# Side-chain substitutions in a nanobody against a Halioglobus HARE-type domain

The surface covered by the binder runs from the end of a target helix, through a short loop, onto neighbouring strands that display aromatic side chains and accessible backbone. The target is an HTH HARE-type domain-containing protein from Halioglobus, possibly a single domain of it, and the binder is a nanobody (VHH). All structures and binding effects here are computed rather than measured, and may be mistaken.

Target sequence: MNHPLLTVTDKVMNMIRSMVCLAMRVAHRRGATSDEIADFLSDWAPDSPGVYHTGLIERALEDLMSEGKVFQAGARWYLAGAVR

Starting binder: QVQLQESGGGLEQPGGSLRLSCATSGVLSSLNNVGWYRQAPGKQRELVATFLSGGKIYYADFVEGRFTISRDNAKNTVYLQMNGLRPEDTAVYYCHAARLDEDAGYFLVYWGQGTQVTVSS

This is the structural model for those sequences.
Amino acid sequence: MNHPLLTVTDKVMNMIRSMVCLAMRVAHRRGATSDEIADFLSDWAPDSPGVYHTGLIERALEDLMSEGKVFQAGARWYLAGAVR
Amino acid sequence: QVQLQESGGGLEQPGGSLRLSCATSGVLSSLNNVGWYRQAPGKQRELVATFLSGGKIYYADFVEGRFTISRDNAKNTVYLQMNGLRPEDTAVYYCHAARLDEDAGYFLVYWGQGTQVTVSS
């Protein structure tokens, strides 16, 4: 499957990052792959087809990691828990 | 419990070099991520460089080959060699470690107190 090579606005990327965080809270016990997050969000937002494809989810996850909010172990992504 | 202690920050001239060190109280090889973030005044904390799971290394684009992360597992210490310093590198640099808690389903995240790096113009 081809990932769209379109310009995504900052507003749309902000929304996707927020929704990724929400999805990971729901699937938190075992982490999630980018494909699992994409599938989950696509099921939540059937009126927004194509928005939550794996390529955009991966961009969102990398942004969140750069902010220290998520981390990856193997193929699975996990939320950061606060530790003092 | 992981405690992190940074050192090596200071004042430098543009083009200069600094070497940051972070002593960890835990075994480095048991950490999924260990590396460096930075935060300039009024900005969000941002990743600079980190060791990832499986021994891979990530550098942020702004590093542009100027910084090198390394580690000494025997000393449980991670380093950031900073060369070609620019005024925009001025920030507090934080050592960071993350360990997956598989039972909880999230990373336990540890931060140092930070070390100031100042690059004068």

Numbering is sequential along each chain, not by an antibody scheme. Initially, binder framework residues Tyr37 and Leu47 meet the target around Met65 and Ser66, while the CDR1 and CDR3 loops gather around target Phe71. Each step alters the binder and is compared with the baseline, the best design up to that point.

## CDR1 and CDR3 over the strands

Carrying alanine 98 to methionine and aspartate 103 to glutamate, both in CDR3, the binder is probably much weaker than the baseline. No reliable pose emerges. Binder Ala98 lies against target Phe71, whereas position 103 has no stable contact. Crowding by the longer methionine is plausible, but the pair is not separated, and both are dropped.

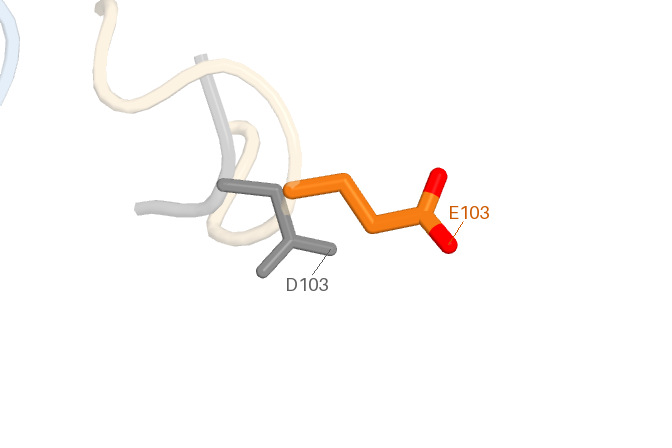
Aspartate 103 to glutamate, with no target residue near enough to draw; close-ups show old side chains in gray, new ones in orange and target residues in blue. Each close-up shows one of several predicted models, with close polar atoms joined by dashes; the text goes by what most predictions agree on, which may be fewer bonds.

The predicted effect of asparagine 33 to tyrosine, in CDR1, is to boost binding. Asparagine touches only target Phe71. Tyrosine keeps that contact, reaches Met65 and hydrogen-bonds to the Gln72 backbone. A ring with a polar tip seems suited to this mix of nonpolar side chains and exposed main chain, and Tyr33 joins the baseline.

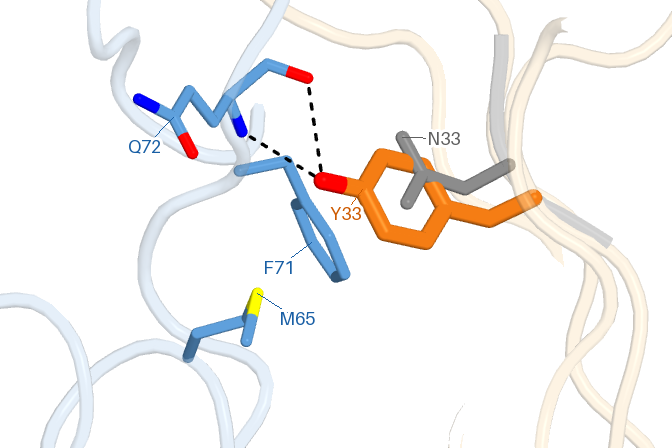
Asparagine 33 to tyrosine, with target Met65, Phe71 and Gln72.

Phenylalanine 107 to tyrosine, in CDR3, seems to hurt binding in the model. The phenylalanine sits against target Phe71, Gln72, Ala73 and Tyr78, and its backbone pairs with Leu79 and Gly81. Tyrosine adds a hydrogen bond to the Gln72 backbone but loses Ala73. The site may be too snug for the hydroxyl, and Phe107 stays.

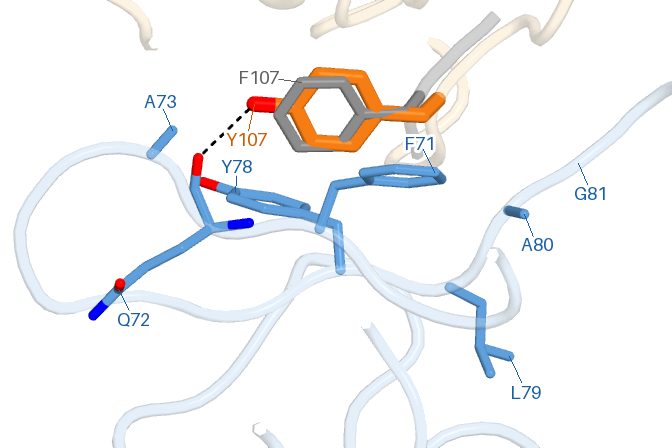
Phenylalanine 107 to tyrosine, with target Phe71 to Ala73 and Tyr78 to Gly81.

With valine 109 to proline in CDR3, the binder is probably weaker. Valine rests on target Phe71 and Ala80, while proline touches only Gly81. Proline has a constrained backbone and no hydrogen-bond donor, so it may give up that packing with nothing to offer in exchange. It is not retained.

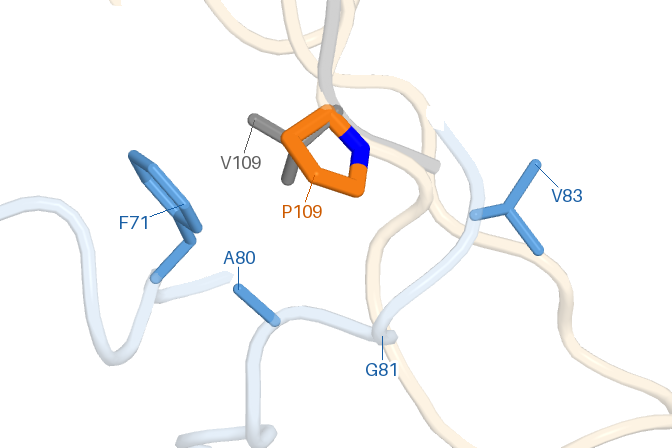
Valine 109 to proline, with target Phe71, Ala80, Gly81 and Val83.

Together, tyrosine 33 to arginine and phenylalanine 107 to serine are predicted to reduce binding sharply. The model cannot place this variant with confidence. Two binder rings that contact target Phe71 give way to a flexible cation and a small polar group. Lost aromatic packing is a likely cause, though neither substitution can be singled out, and both are discarded.

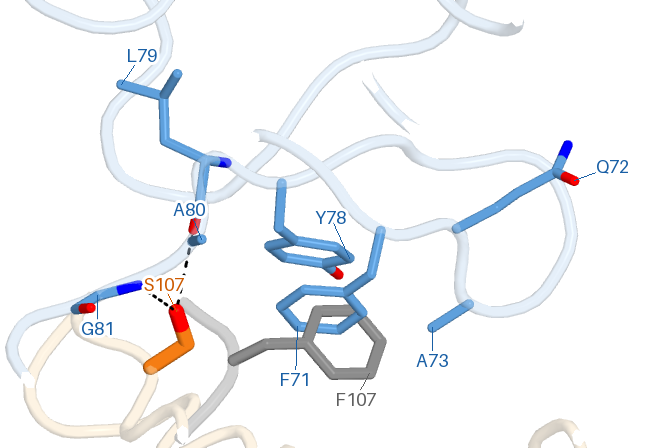
Phenylalanine 107 to serine, with target Phe71 to Ala73 and Tyr78 to Gly81.

## The helix and the flanking loops

Tyrosine 58 to lysine in CDR2, with valine 109 to asparagine, appears in the model to help binding greatly. Binder Tyr58 has no stable contact, but lysine forms a salt bridge with target Glu62 and lies against Met65, using both its charge and its hydrocarbon stem. Asn109 trades packing on target Phe71 and Ala80 for a hydrogen bond to the Gly68 backbone, and binder Phe107 now reaches Ala80. This step cannot divide the credit, and both substitutions are carried forward.

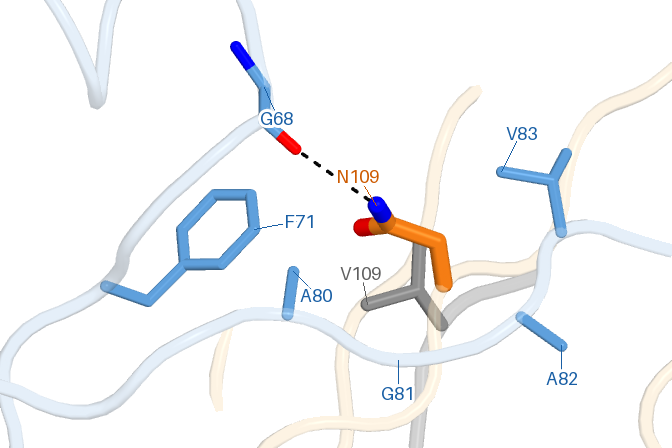
Valine 109 to asparagine, with target Gly68, Phe71 and Ala80 to Val83.

Carrying glycine 105 to serine and leucine 108 to asparagine, both in CDR3, the binder is probably stronger. Glycine only grazes the target, whereas serine settles against Arg30. Leucine has no lasting contact, whereas asparagine meets target Val83 and hydrogen-bonds to the Arg84 backbone. Binder Tyr106 also gains packing on target Leu79 and Ala80 and a hydrogen bond to the Gly81 backbone. The pair may seat the loop more closely, and both enter the baseline.

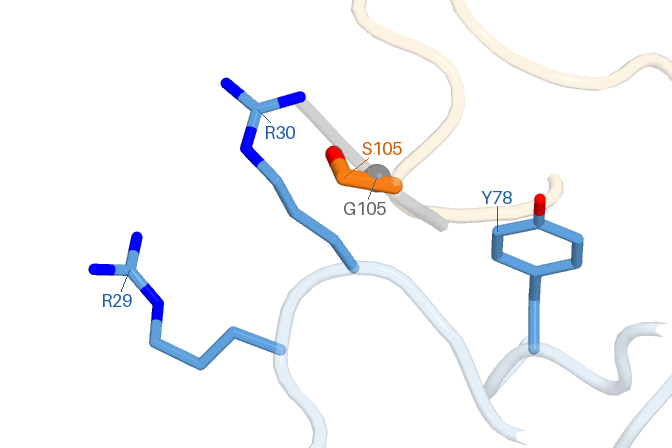
Glycine 105 to serine, with target Arg29, Arg30 and Tyr78.

Alanine 104 to glutamate, in CDR3, is expected to leave binding essentially as it is. Either side chain only brushes target Arg30 and Tyr78. No salt bridge forms despite the nearby arginine, which suggests that proximity to an opposite charge is not enough. The baseline keeps Ala104.

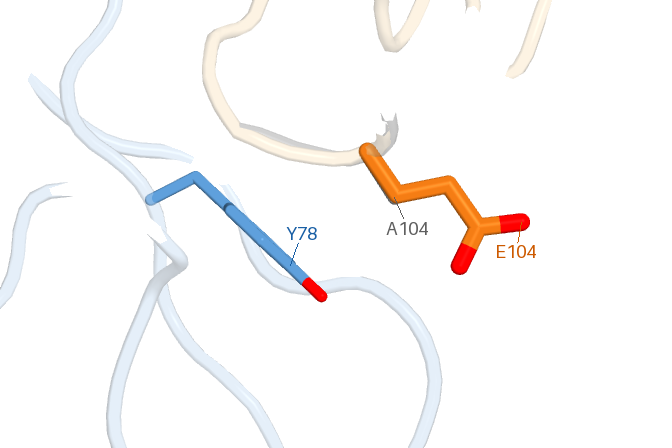
Alanine 104 to glutamate, with target Tyr78.

Returning asparagine 109 to valine seems to hurt predicted binding badly. Valine regains target Phe71 and Ala80 and makes a backbone bond with Arg84, but loses the hydrogen bond to Gly68 and a backbone pairing with Gly81. Elsewhere, binder Asn108 and Tyr110 gain contacts with target Arg84, while binder Tyr37 loses Glu67 and Tyr106 loses Leu79 and Ala80. This reversal isolates Asn109, which stays; its polar bonds probably position the loop better than nonpolar packing does.

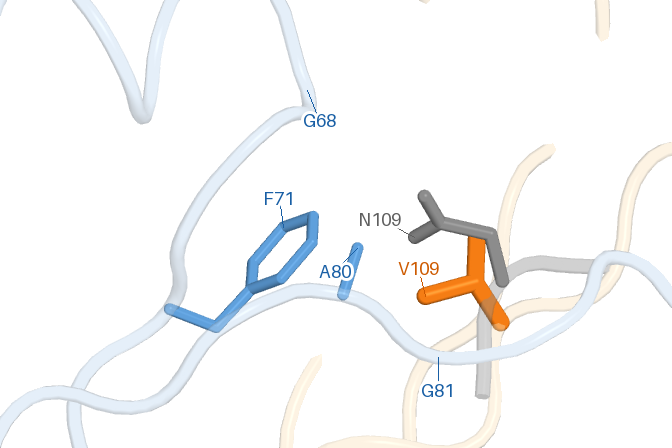
Asparagine 109 to valine, with target Gly68, Phe71, Ala80 and Gly81.

## CDR3 along the Tyr78 strand

With leucine 100 to glycine and phenylalanine 107 to tyrosine, the binder is probably far weaker. It has no dependable pose. In the baseline, binder Leu100 covers target Tyr78, and glycine has no side chain to do so. Tyr107 is already predicted to be unfavorable alone in an earlier background, so the cost of glycine is uncertain. Neither is kept.

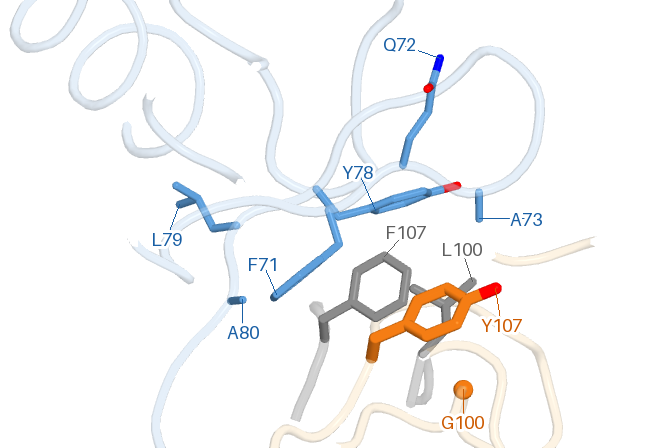
Phenylalanine 107 to tyrosine and leucine 100 to glycine, overlaid on the baseline pose, with target Phe71 to Ala73 and Tyr78 to Ala80.

The computed effect of tyrosine 106 to glutamate is a large reduction in binding. Tyrosine lies across target Leu79, Ala80, Gly81 and Arg84 and hydrogen-bonds to the backbone of Gly81 and Ala82. Glutamate barely reaches this strand. Binder Phe107 also loses target Ala80, and binder Asn108 loses Val83 and Arg84. The ring appears to hold its neighbours in place, and it is retained.

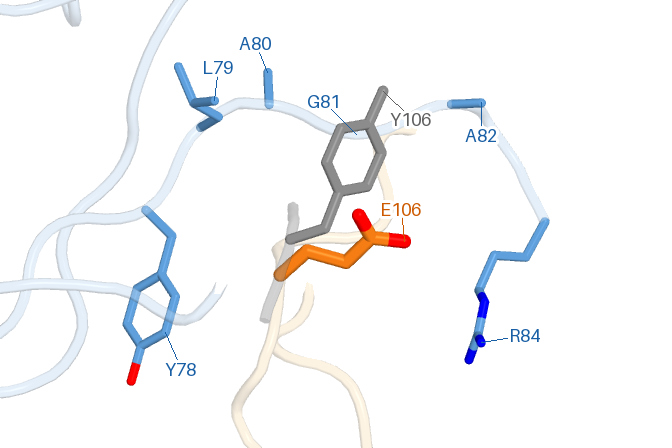
Tyrosine 106 to glutamate, with target Tyr78 to Ala82 and Arg84.

Lysine 58 to leucine, with phenylalanine 107 to lysine, seems very harmful to predicted binding. The model finds no convincing arrangement. Leucine cannot form the salt bridge to target Glu62, and lysine brings a charge to the largely nonpolar site around target Phe71 and Tyr78. Either could be responsible, and the baseline stands.

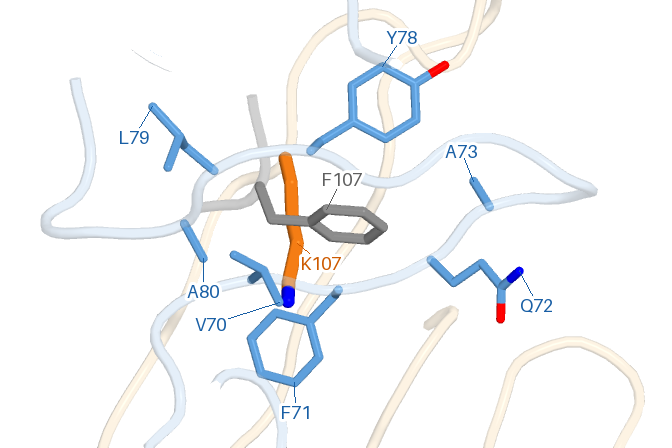
Phenylalanine 107 to lysine, overlaid on the baseline pose, with target Val70 to Ala73 and Tyr78 to Ala80.

Carrying leucine 100 to aspartate and asparagine 108 to leucine, the binder is probably much weaker. Its position on the target is unresolved. Aspartate replaces a nonpolar partner of target Tyr78 with a charge, and leucine lacks the amide that may support the bond to the Arg84 backbone. Their separate effects are unknown, and both are rejected.

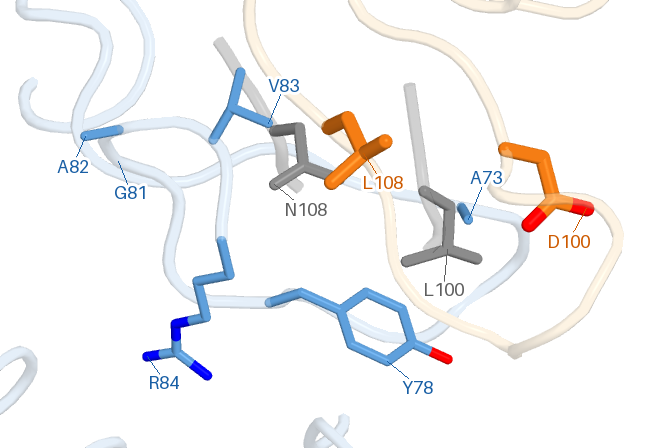
Asparagine 108 to leucine and leucine 100 to aspartate, overlaid on the baseline pose, with target Ala73, Tyr78 and Gly81 to Arg84.

Serine 105 to glycine and tyrosine 106 to aspartate are together predicted to reduce binding steeply. Glycine gives up firm contact with target Arg30, and aspartate keeps only Gly81 among the tyrosine's partners. Binder Phe107 loses target Ala73 and Ala80, and binder Asn108 loses its bond to Arg84. The loop seems to loosen along its length, and the pair is dropped.

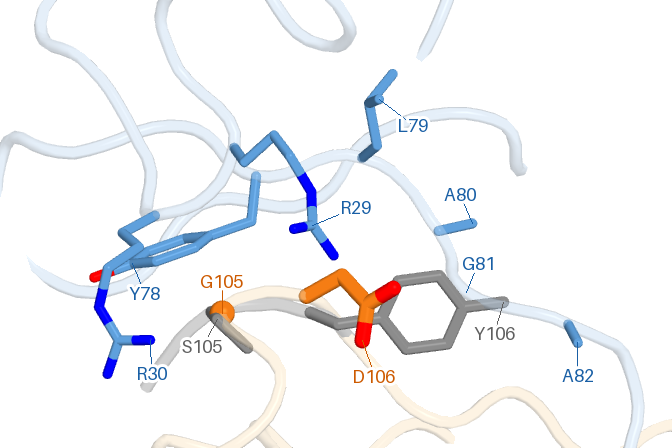
Tyrosine 106 to aspartate and serine 105 to glycine, with target Arg29, Arg30 and Tyr78 to Ala82.

Tyrosine 106 to aspartate alone also appears to hurt binding severely in the model. Aspartate only skims target Tyr78 and Leu79, and binder Phe107 and Asn108 lose the same contacts as with glutamate. This substitution could therefore account for the preceding result without Gly105. Neither acid seems able to replace the ring's broad surface, and Tyr106 remains.

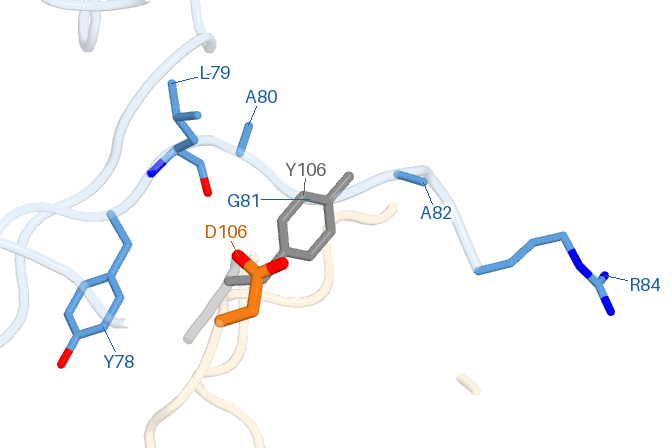
Tyrosine 106 to aspartate, with target Tyr78 to Ala82 and Arg84.

## Contacts around Phe71 and Tyr78

With tyrosine 33 to aspartate, the binder is probably far weaker. No trustworthy pose is obtained. A short carboxylate is unlikely to span target Met65 and Phe71 or reach the Gln72 backbone as tyrosine does, and burying its charge would be costly. It is not adopted.

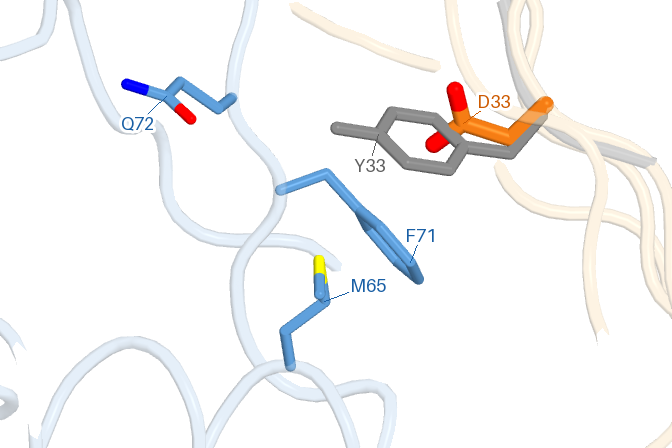
Tyrosine 33 to aspartate, overlaid on the baseline pose, with target Met65, Phe71 and Gln72.

Reverting tyrosine 33 to asparagine is expected to reduce binding greatly. Asparagine keeps target Phe71 but loses Met65 and Gln72. Binder Asn109 gains contact with Phe71, while binder Tyr106 loses target Ala80 and its hydrogen bonds to Gly81 and Ala82. Since this neutral residue also falls short, size and reach probably matter apart from charge. Tyr33 stays.

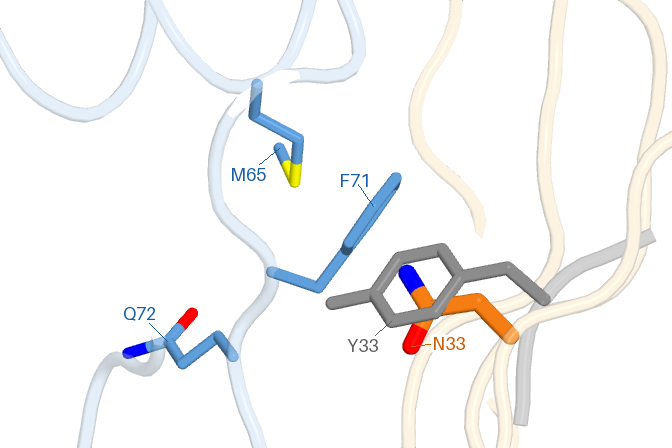
Tyrosine 33 to asparagine, with target Met65, Phe71 and Gln72.

Leucine 100 to aspartate, with aspartate 103 to threonine, seems to hurt predicted binding heavily. The model gives no secure placement. Binder position 103 has no stable contact to lose, so the loss of leucine against target Tyr78 is the likelier cause. Position 100 is never changed alone, however, so this remains an inference. Neither substitution is kept.

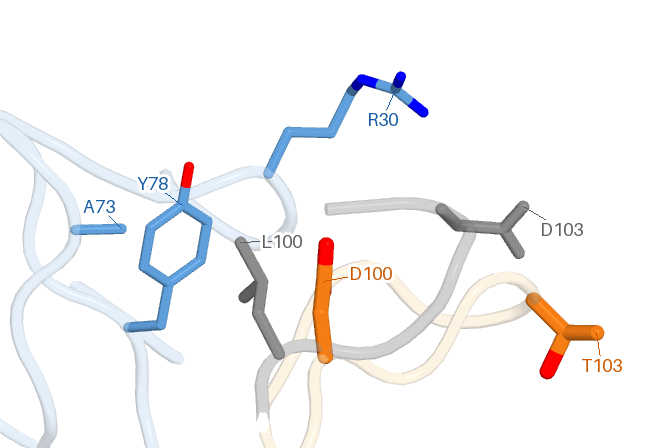
Leucine 100 to aspartate and aspartate 103 to threonine, with target Arg30, Ala73 and Tyr78.

## What the target asks of a binder

The best design carries asparagine 33 to tyrosine, tyrosine 58 to lysine, glycine 105 to serine, leucine 108 to asparagine and valine 109 to asparagine. It is predicted to bind far better than the starting nanobody, with a confidently modelled interface.

Final binder: QVQLQESGGGLEQPGGSLRLSCATSGVLSSLNYVGWYRQAPGKQRELVATFLSGGKIKYADFVEGRFTISRDNAKNTVYLQMNGLRPEDTAVYYCHAARLDEDASYFNNYWGQGTQVTVSS

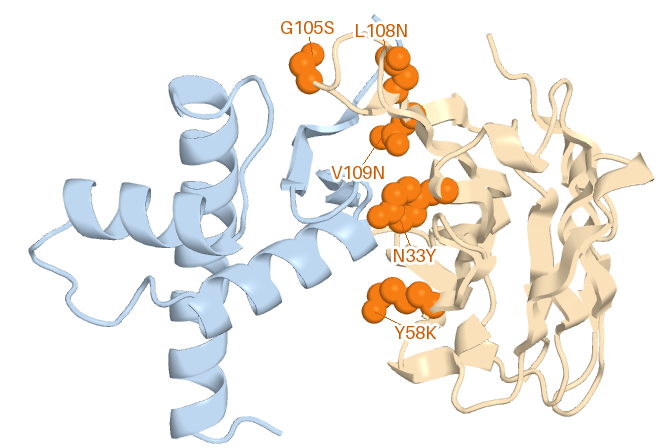
The whole final complex, with the target in pale blue, the binder in pale orange and side chains that differ from the start as orange spheres.

The predictions favor an aromatic core on the binder: Tyr33 bridging target Met65, Phe71 and Gln72, Phe107 against Phe71 and Tyr78, and Tyr106 along the stretch from Leu79 to Arg84. Beside it they favor asparagine at 109, bonded to the target backbone at Gly68 and Gly81. These positions have support from single substitutions.

Evidence from paired substitutions only points to a positive side chain at binder position 58 for target Glu62, small polar residues at 105 and 108 for the flanking loops, nonpolar Leu100 over Tyr78, and compact Ala98 beside Phe71. The binder's framework contacts through Tyr37 and Leu47 persist but are untested.

The predictions argue against short polar residues at binder position 33, acids at 106, an added hydroxyl at 107, and valine or proline at 109, while a charge at 104 brings no evident gain. Overall, they favor rings over the target's nonpolar surface and polar groups that reach its exposed backbone.